# Fitting a nanobody to a cupin barrel, one substitution at a time

This site asks a binder to handle two kinds of chemistry at once. Its loops put aromatic rings and prolines, which favor nonpolar cover, next to lysines that need water or a polar partner, while the adjoining strands mix aliphatic and polar side chains. The target is a Cupin 2 conserved barrel domain-containing protein from Hymenobacteraceae, and the binder is a nanobody.

Target sequence: MKMNIPEQLEFKDDKPATLQLKNTDKQHTIVIGLKKGQILKKHFSATPALLIVLKGLIAFEMEGTTTQVAALNTFDIPPTIPHEVTGVEESIFLLIKDKA

Starting nanobody: QVQLVESGGGLVQAGGSLRLACIASGRTSSIILMAWFRQAPGKEREFVAAIRWRSGRTYYGESVKGRFTISRDNAKNTVYLQMNRLKPEDTAVYFCAANVAVEDSDDEGGLTLFWGQGTQVTVSS

Predicted structure:
């Protein structure tokens, strides 16, 4: 079934927007939307994840280092390391996570 | 909001064992993953072990694999860390951590990380 991400993703003032695309016992794919200045608060994953920016520009902070990731660029998120993501501008990105 | 309180730290001789506990309170129904991290003086906080709250799936740092066991008691909102064959390099403050889902999310995409205040483990040679 076709889905239009911008139409389905509801941006919010008080927290990041989220939209689940795929959630199986093996894989979890989530869309995150950030207004300018919004933060996906520091957290970690037990498994590796892939971040793919669809729109905008985000700042990815991990271990005291910040990396800016623009649309159509990716970032490999290592497991077990706390990180946070800030929308430098209004942004939409995917998180693709293993569950096992 | 989730609060985490650690206990069970102390002084132990190399080769010995300790069992840490972390009791969660507050909005505990939203906990997705609980974990232990540790921080030695002058070093970065290091991942030790994690357990997925509902499934019980466990994950371990390479330096503790085979010696430490993480477990949980969902009824008591408690996670444990059994530490065996302790070495002087295991000396650190051990912190309990929880990934807690944002109110409208039941997954890792909308998580907030909460920390306990830590418990000291000292392993003498």
């Amino acid at each position: 079934m076709k889905m239009n991400i911008p139409e389905q993703l509801e941006f919010k003032d008080d927290k990041p927007a989220t939209l689940q695309l795929k959630n199986t016992d093996k894989q979890h794919t989530i869309v995150i939307g950030l207004k300018k200045g919004q933060i996906l608060k520091k957290h970690f994953s037990a498994t590796p994840a892939l971040l793919i920016v669809l729109k905008g520009l985000i700042a990815f902070e991990m271990e005291g280092t910040t990396t800016q990731v623009a649309a159509l660029n990716t970032f490999d998120i290592p497991p077990t390391i706390p990180h946070e993501v800030t929308g430098v501008e209004e942004s939409i990105f995917l998180l693709i996570k293993d569950k096992a | 909001q989730v609060q985490l309180v650690e206990s069970g730290g102390g002084l132990v001789q190399a080769g010995g064992s300790l069992r840490l506990a972390c009791i969660a309170s507050g909005r505990t129904s939203s906990i997705i993953l609980m974990a232990w991290f540790r921080q030695a003086p002058g070093k970065e906080r290091e991942f030790v072990a994690a357990i997925r709250w509902r499934s019980g799936r466990t994950y371990y740092g390479e330096s503790v694999k085979g010696r430490f066991t993480i477990s949980r008691d969902n009824a008591k909102n408690t996670v444990y860390l059994q530490m065996n064959r302790l070495k002087p390099e295991d000396t650190a403050v051990y912190f309990c951590a929880a990934n807690v889902a944002v109110e409208d999310s039941d997954d890792e995409g909308g998580l907030t990380l909460f920390w306990g205040q830590g418990t000291q483990v000292t392993v003498s040679s």

Nothing here is measured in a lab, as both the structures and the verdict on each substitution come from computational prediction. Numbering runs sequentially along each chain and follows no antibody scheme.

In the starting model, binder residues L33, A35, F37, F47, N99 and L113 gather around target F44. Binder Y59, in CDR2, lies against target A46 and T47, and the CDR3 loop also reaches target K15, H28, H43 and K97, among others. Each candidate is made from the best design so far and compared with it.

## Candidate 1: T to E at position 112

Changing T to E at position 112, in CDR3, is expected to help. The threonine only grazes target K41 and K42, whereas the glutamate lies against K41 and forms a salt bridge with it. A longer, negatively charged side chain plausibly suits this lysine-bearing loop. E112 is carried forward.

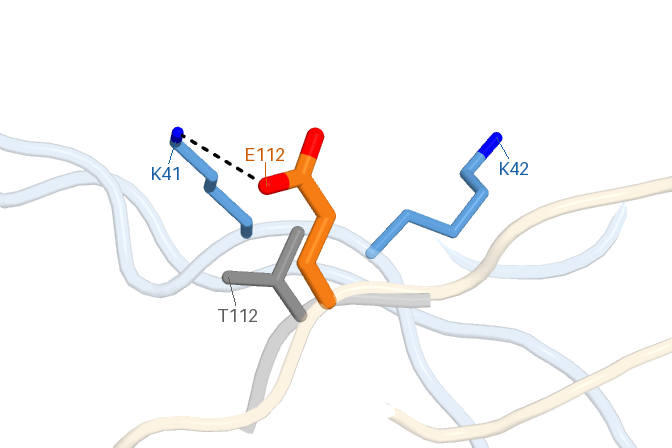
T to E at position 112, with the old side chain in gray, the new one in orange, and target K41 and K42 in blue. In every panel, a dashed line is a polar contact in that particular model; only those that persist from model to model count as bonds in the text.

## Candidate 2: L to V at position 111

With L to V at position 111, the candidate underperforms in silico. This CDR3 leucine rests on target H43, while the shorter valine makes only glancing contact with H43 and K41. Reduced reach may be the cost in this version of the loop, though that need not be a general rule for the position. L111 stays.

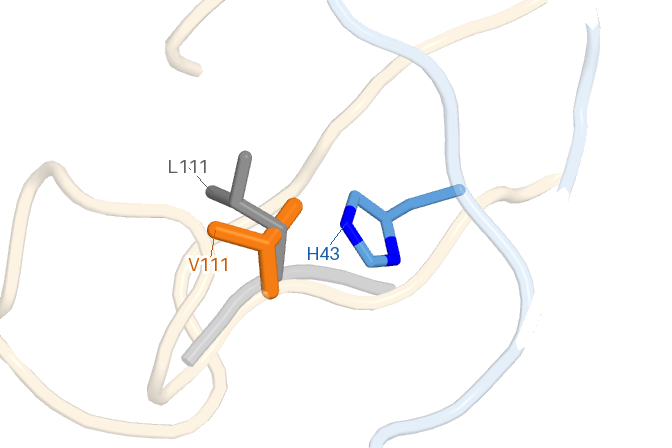
L to V at position 111, beside target H43.

## Candidate 3: G to A at position 109

Substituting G to A at position 109 leaves the prediction about the same. The CDR3 glycine sits loosely near target T18, I30, I32, L40 and K97, and alanine settles against T18 and I32. Elsewhere, binder Y59 loses its contact with target T47, so a small gain and a small loss may cancel. The glycine is kept.

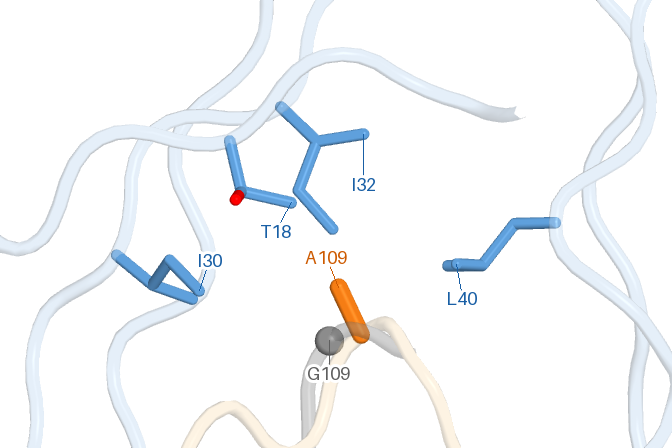
G to A at position 109, with target T18, I30, I32 and L40.

## Candidate 4: D to K at position 107

The predicted effect of D to K at position 107 is negative. In the best design so far, this CDR3 aspartate only skims target T18, Q20, H28 and I30, and the lysine finds no stable partner. Such light contacts explain little, although a positive charge may be unwelcome near a site rich in lysines. D107 stays.

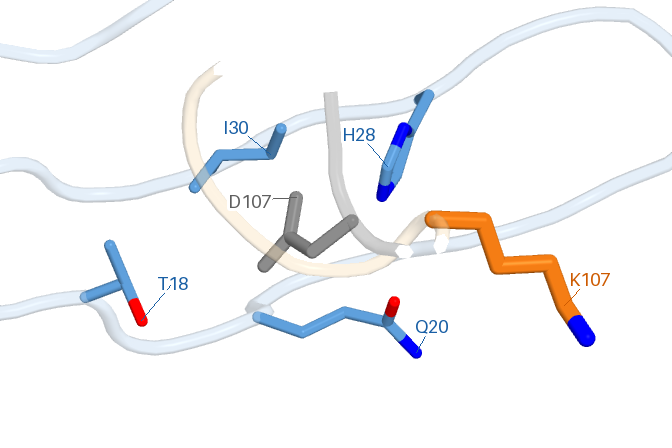
D to K at position 107, with target T18, Q20, H28 and I30.

## Candidate 5: G to L at position 110

The candidate carrying G to L at position 110 outperforms the best design so far in silico. Glycine at this CDR3 position has no lasting contact with the target, but leucine reaches target P16 and T18. The likely benefit is new nonpolar cover for the proline ring and the threonine methyl group. L110 is carried forward alongside E112.

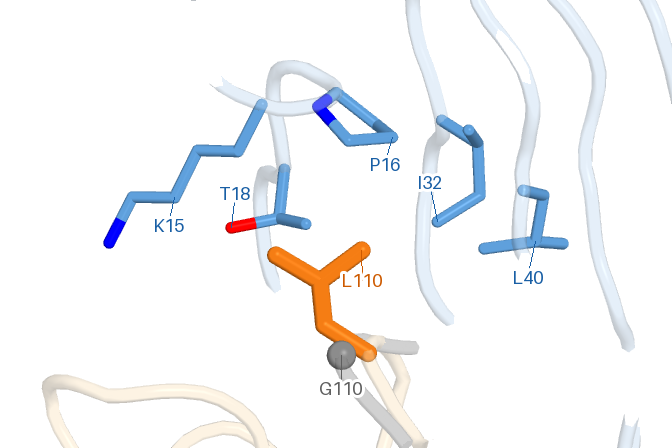
G to L at position 110, with target K15, P16, T18, I32 and L40.

## Candidate 6: L to Q at position 111

Going from L to Q at position 111 has no clear predicted effect. Leucine's packing against target H43 gives way to faint contacts with K41, K42, H43 and K97. Binder D107 also loses the hydrogen bond and packing it now has with target T18. These losses are tolerated, which suggests that close contact between position 111 and H43 is not essential. The substitution is not adopted.

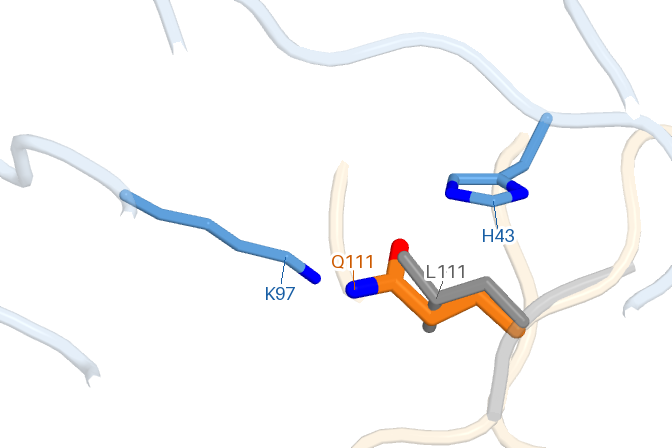
L to Q at position 111, with target H43 and K97.

## Candidate 7: E to D at position 108

Shortening E to D at position 108, in CDR3, is about neutral in silico. The glutamate at this stage only brushes target H28, K97 and K99. Aspartate forms a salt bridge with target K15 and sits against T18, with a backbone hydrogen bond to it, while binder D107 loses its own hydrogen bond to T18. The loop seems to trade partners without a net gain, and E108 remains.

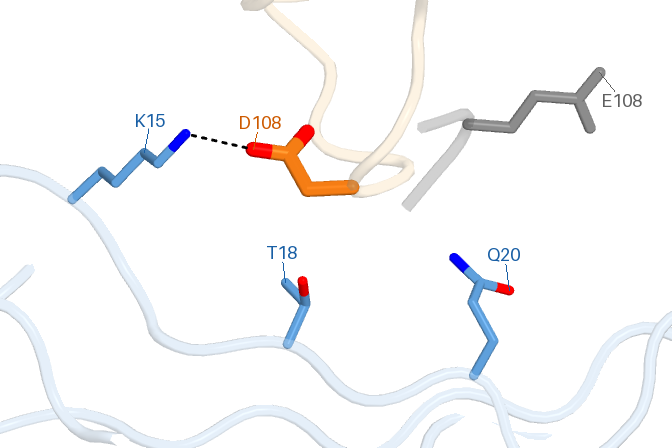
E to D at position 108, with the old binder laid onto the new pose near target K15, T18 and Q20.

## Candidate 8: Y to D at position 59

Changing Y to D at position 59, in CDR2, is expected to hurt. Tyrosine covers target A46 and T47, whereas aspartate hardly reaches A46. A broad ring can shield these small residues, and a short carboxylate that prefers water is probably a poor replacement. Y59 is retained.

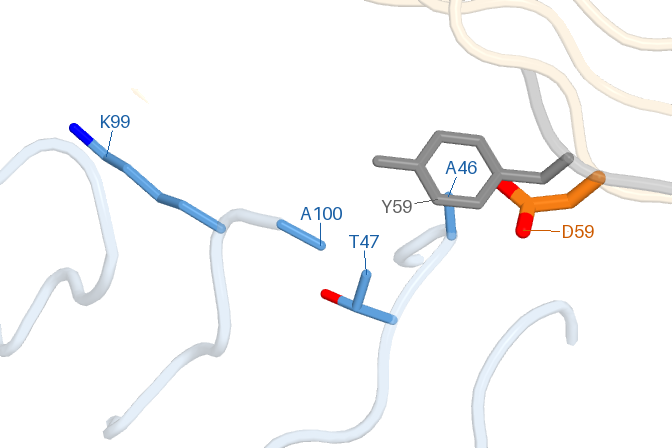
Y to D at position 59, with target A46, T47, K99 and A100.

## Candidate 9: L to F at position 113

For L to F at position 113, the predicted effect is strongly negative. This CDR3 leucine nestles against target H43, F44 and P82 while its backbone hydrogen-bonds to the backbone of target K42. Phenylalanine still contacts all of these residues, but the hydrogen bond is gone. The bulkier ring may push the main chains out of alignment, so L113 stays.

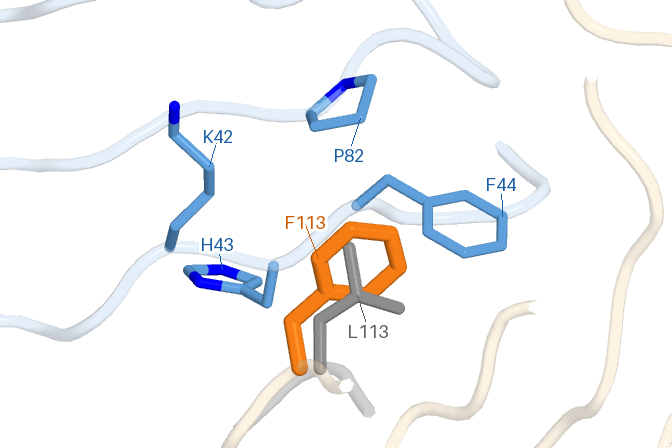
L to F at position 113, with target K42, H43, F44 and P82.

## Candidate 10: Y to E at position 59

With Y to E at position 59, the design underperforms in silico. Tyrosine's packing on target A46 and T47 shrinks to a marginal touch on A46, and binder D107 comes away from target T18. Glutamate's extra length does not restore what aspartate lost, pointing to the missing ring, the added charge or both. Y59 again stays.

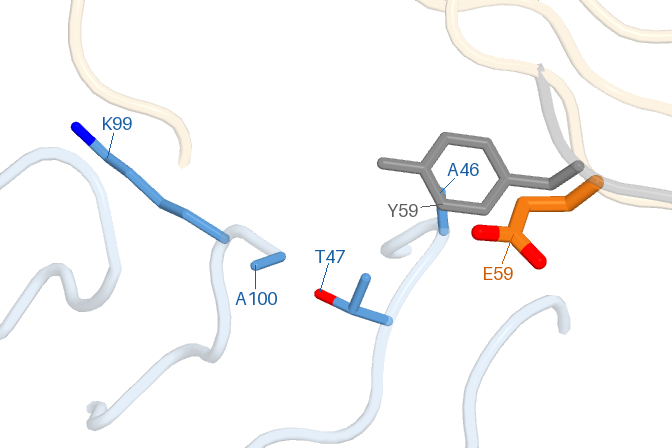
Y to E at position 59, with target A46, T47, K99 and A100.

## Candidate 11: G to N at position 109

The predicted effect of G to N at position 109 is positive. Glycine only hovers near target H28, I30, I32, L40 and K97, while asparagine lies against I30 and hydrogen-bonds to K97. A medium-sized amide seems to suit a strand surface where an aliphatic residue adjoins a lysine. N109 joins L110 and E112 in the best design so far.

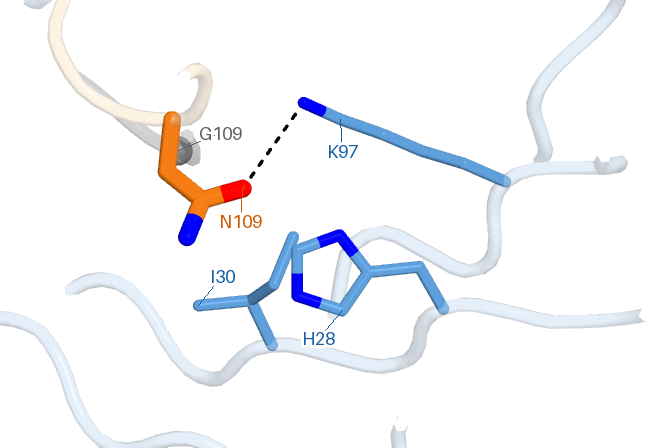
G to N at position 109, with target H28, I30 and K97.

## Candidate 12: L to V at position 111

Tried with N109 and L110 in place, L to V at position 111 makes no appreciable difference in silico. This time valine rests on target H43 just as leucine does. Replacing the neighboring glycines may have repositioned the loop so that a shorter side chain suffices, a reminder that a substitution's effect can depend on its background. L111 is kept.

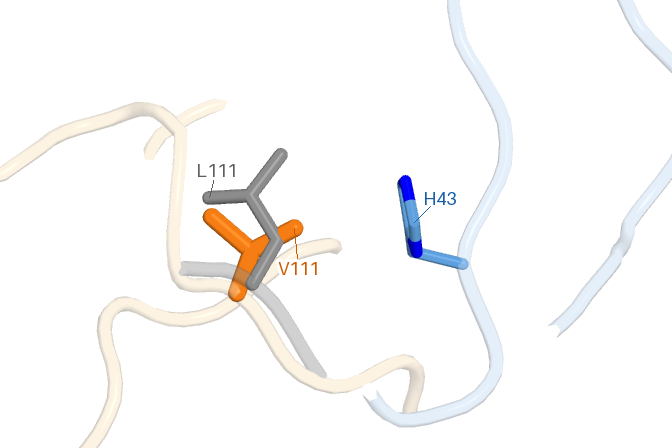
L to V at position 111, next to target H43.

## Candidate 13: L to Q at position 113

Changing L to Q at position 113 is expected to hurt badly. Glutamine preserves the backbone hydrogen bond to target K42 and the packing on K42 and H43, but loses leucine's contact with F44 and P82. Phenylalanine kept that nonpolar contact and lost the bond, so the position appears to need both together. L113 remains.

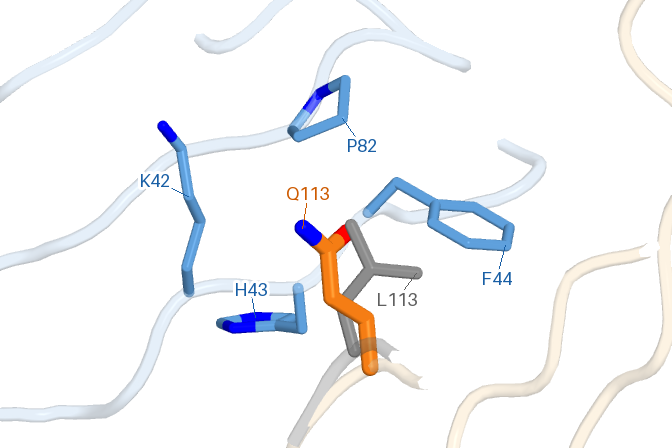
L to Q at position 113, with target K42, H43, F44 and P82.

## Candidate 14: N to F at position 109

The candidate with N to F at position 109 comes out level with the best design so far. Phenylalanine gives up the hydrogen bond to target K97 but spreads over T18, Q20, H28 and I30, so wider packing may compensate. Asparagine and phenylalanine both lie against I30, which alanine did not, hinting that reaching this residue matters. N109 is retained.

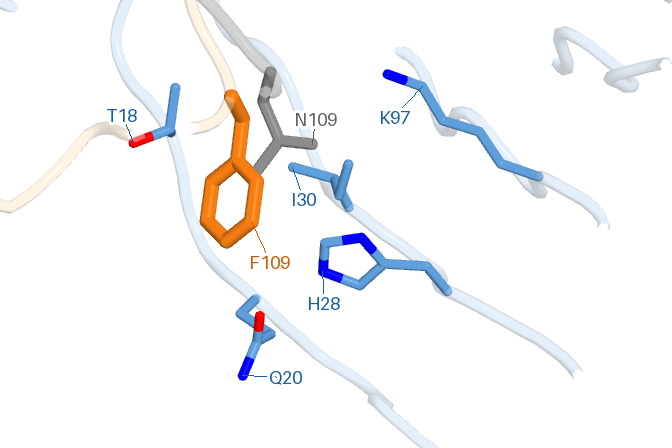
N to F at position 109, with target T18, Q20, H28, I30 and K97.

## Candidate 15: S to T at position 105

Substituting S to T at position 105 is expected neither to help nor to hurt. This CDR3 serine has no persistent target contact, and threonine merely grazes target K15. An extra methyl group at the rim of the interface probably buries too little to matter. S105 stays.

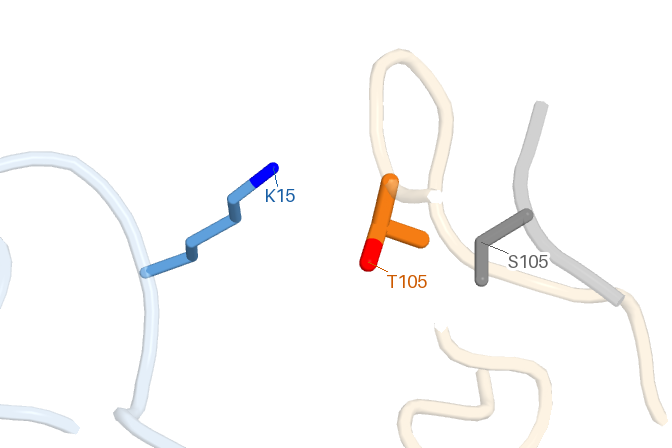
S to T at position 105, with the old binder laid onto the new pose near target K15.

## Candidate 16: N to W at position 99

With N to W at position 99, the candidate underperforms by a wide margin in silico. This CDR3 asparagine sits against target F44 and hydrogen-bonds to its backbone. The tryptophan variant cannot be placed reliably on the target, so its contacts are unknown. Presumably the large indole cannot reproduce that bond and crowds the space around F44. N99 is kept.

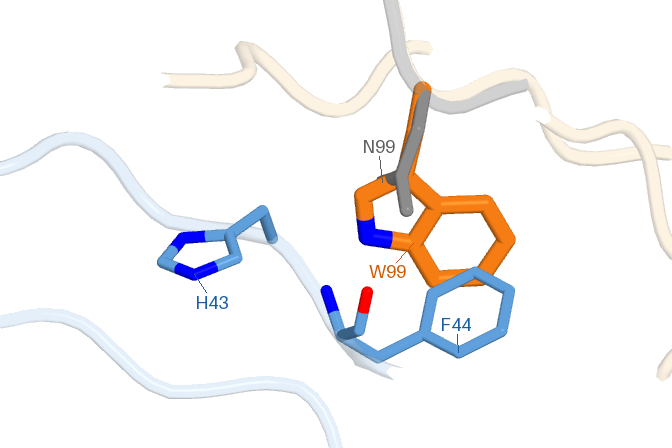
N to W at position 99, with the variant laid onto the earlier design's pose near target H43 and F44.

## Candidate 17: L to Q at position 111

Repeated with N109 present, L to Q at position 111 leaves the prediction essentially unchanged. Glutamine now lies against target H43 as leucine does, and binder L110 gains contact with target K15. The position evidently tolerates a polar side chain in the model without profiting from it. L111 stays.

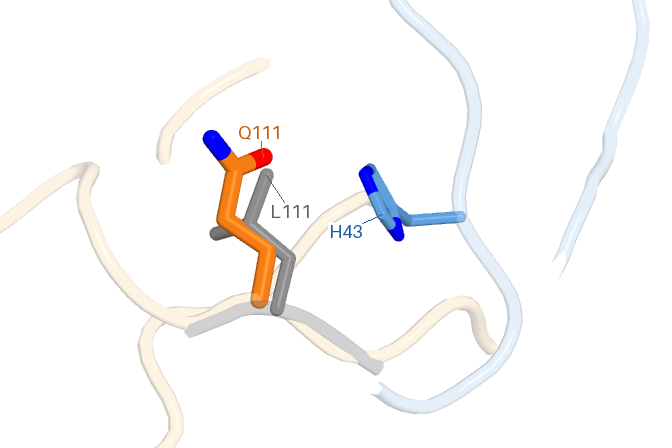
L to Q at position 111, beside target H43.

## The resulting design

The best design overall is candidate 11, which combines G to N at position 109, G to L at position 110 and T to E at position 112. It far outperforms the starting nanobody in silico, and its interface is predicted with confidence.

Final nanobody: QVQLVESGGGLVQAGGSLRLACIASGRTSSIILMAWFRQAPGKEREFVAAIRWRSGRTYYGESVKGRFTISRDNAKNTVYLQMNRLKPEDTAVYFCAANVAVEDSDDENLLELFWGQGTQVTVSS

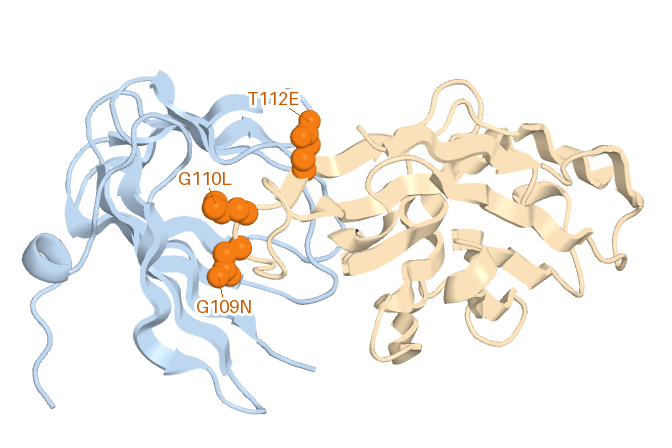
The whole final complex, with the target in pale blue, the binder in pale orange and the side chains that differ from the start as orange spheres.

## What this target wants from a binder

The predictions favor a closely fitted core around target F44, supplied by binder L33, A35, F37, N99 and L113. Position 99 suits a compact side chain that can hydrogen-bond to the target backbone. Position 113 suits leucine, which covers target F44 and P82 while allowing the backbone bond to K42. Nearby, tyrosine at position 59 is favored over either acidic residue for covering target A46 and T47.

The predicted gains lie along CDR3: an acid at 112 for target K41, an aliphatic side chain at 110 for target P16 and T18, and a residue at 109 that reaches target I30, whether asparagine or phenylalanine. Position 111 is fairly permissive once its neighbors are filled in, and conservative changes at 105 and 108 matter little.

The predictions argue most strongly against tryptophan at 99 and against phenylalanine or glutamine at 113. They also disfavor an acid at 59 and a reversal of charge at 107.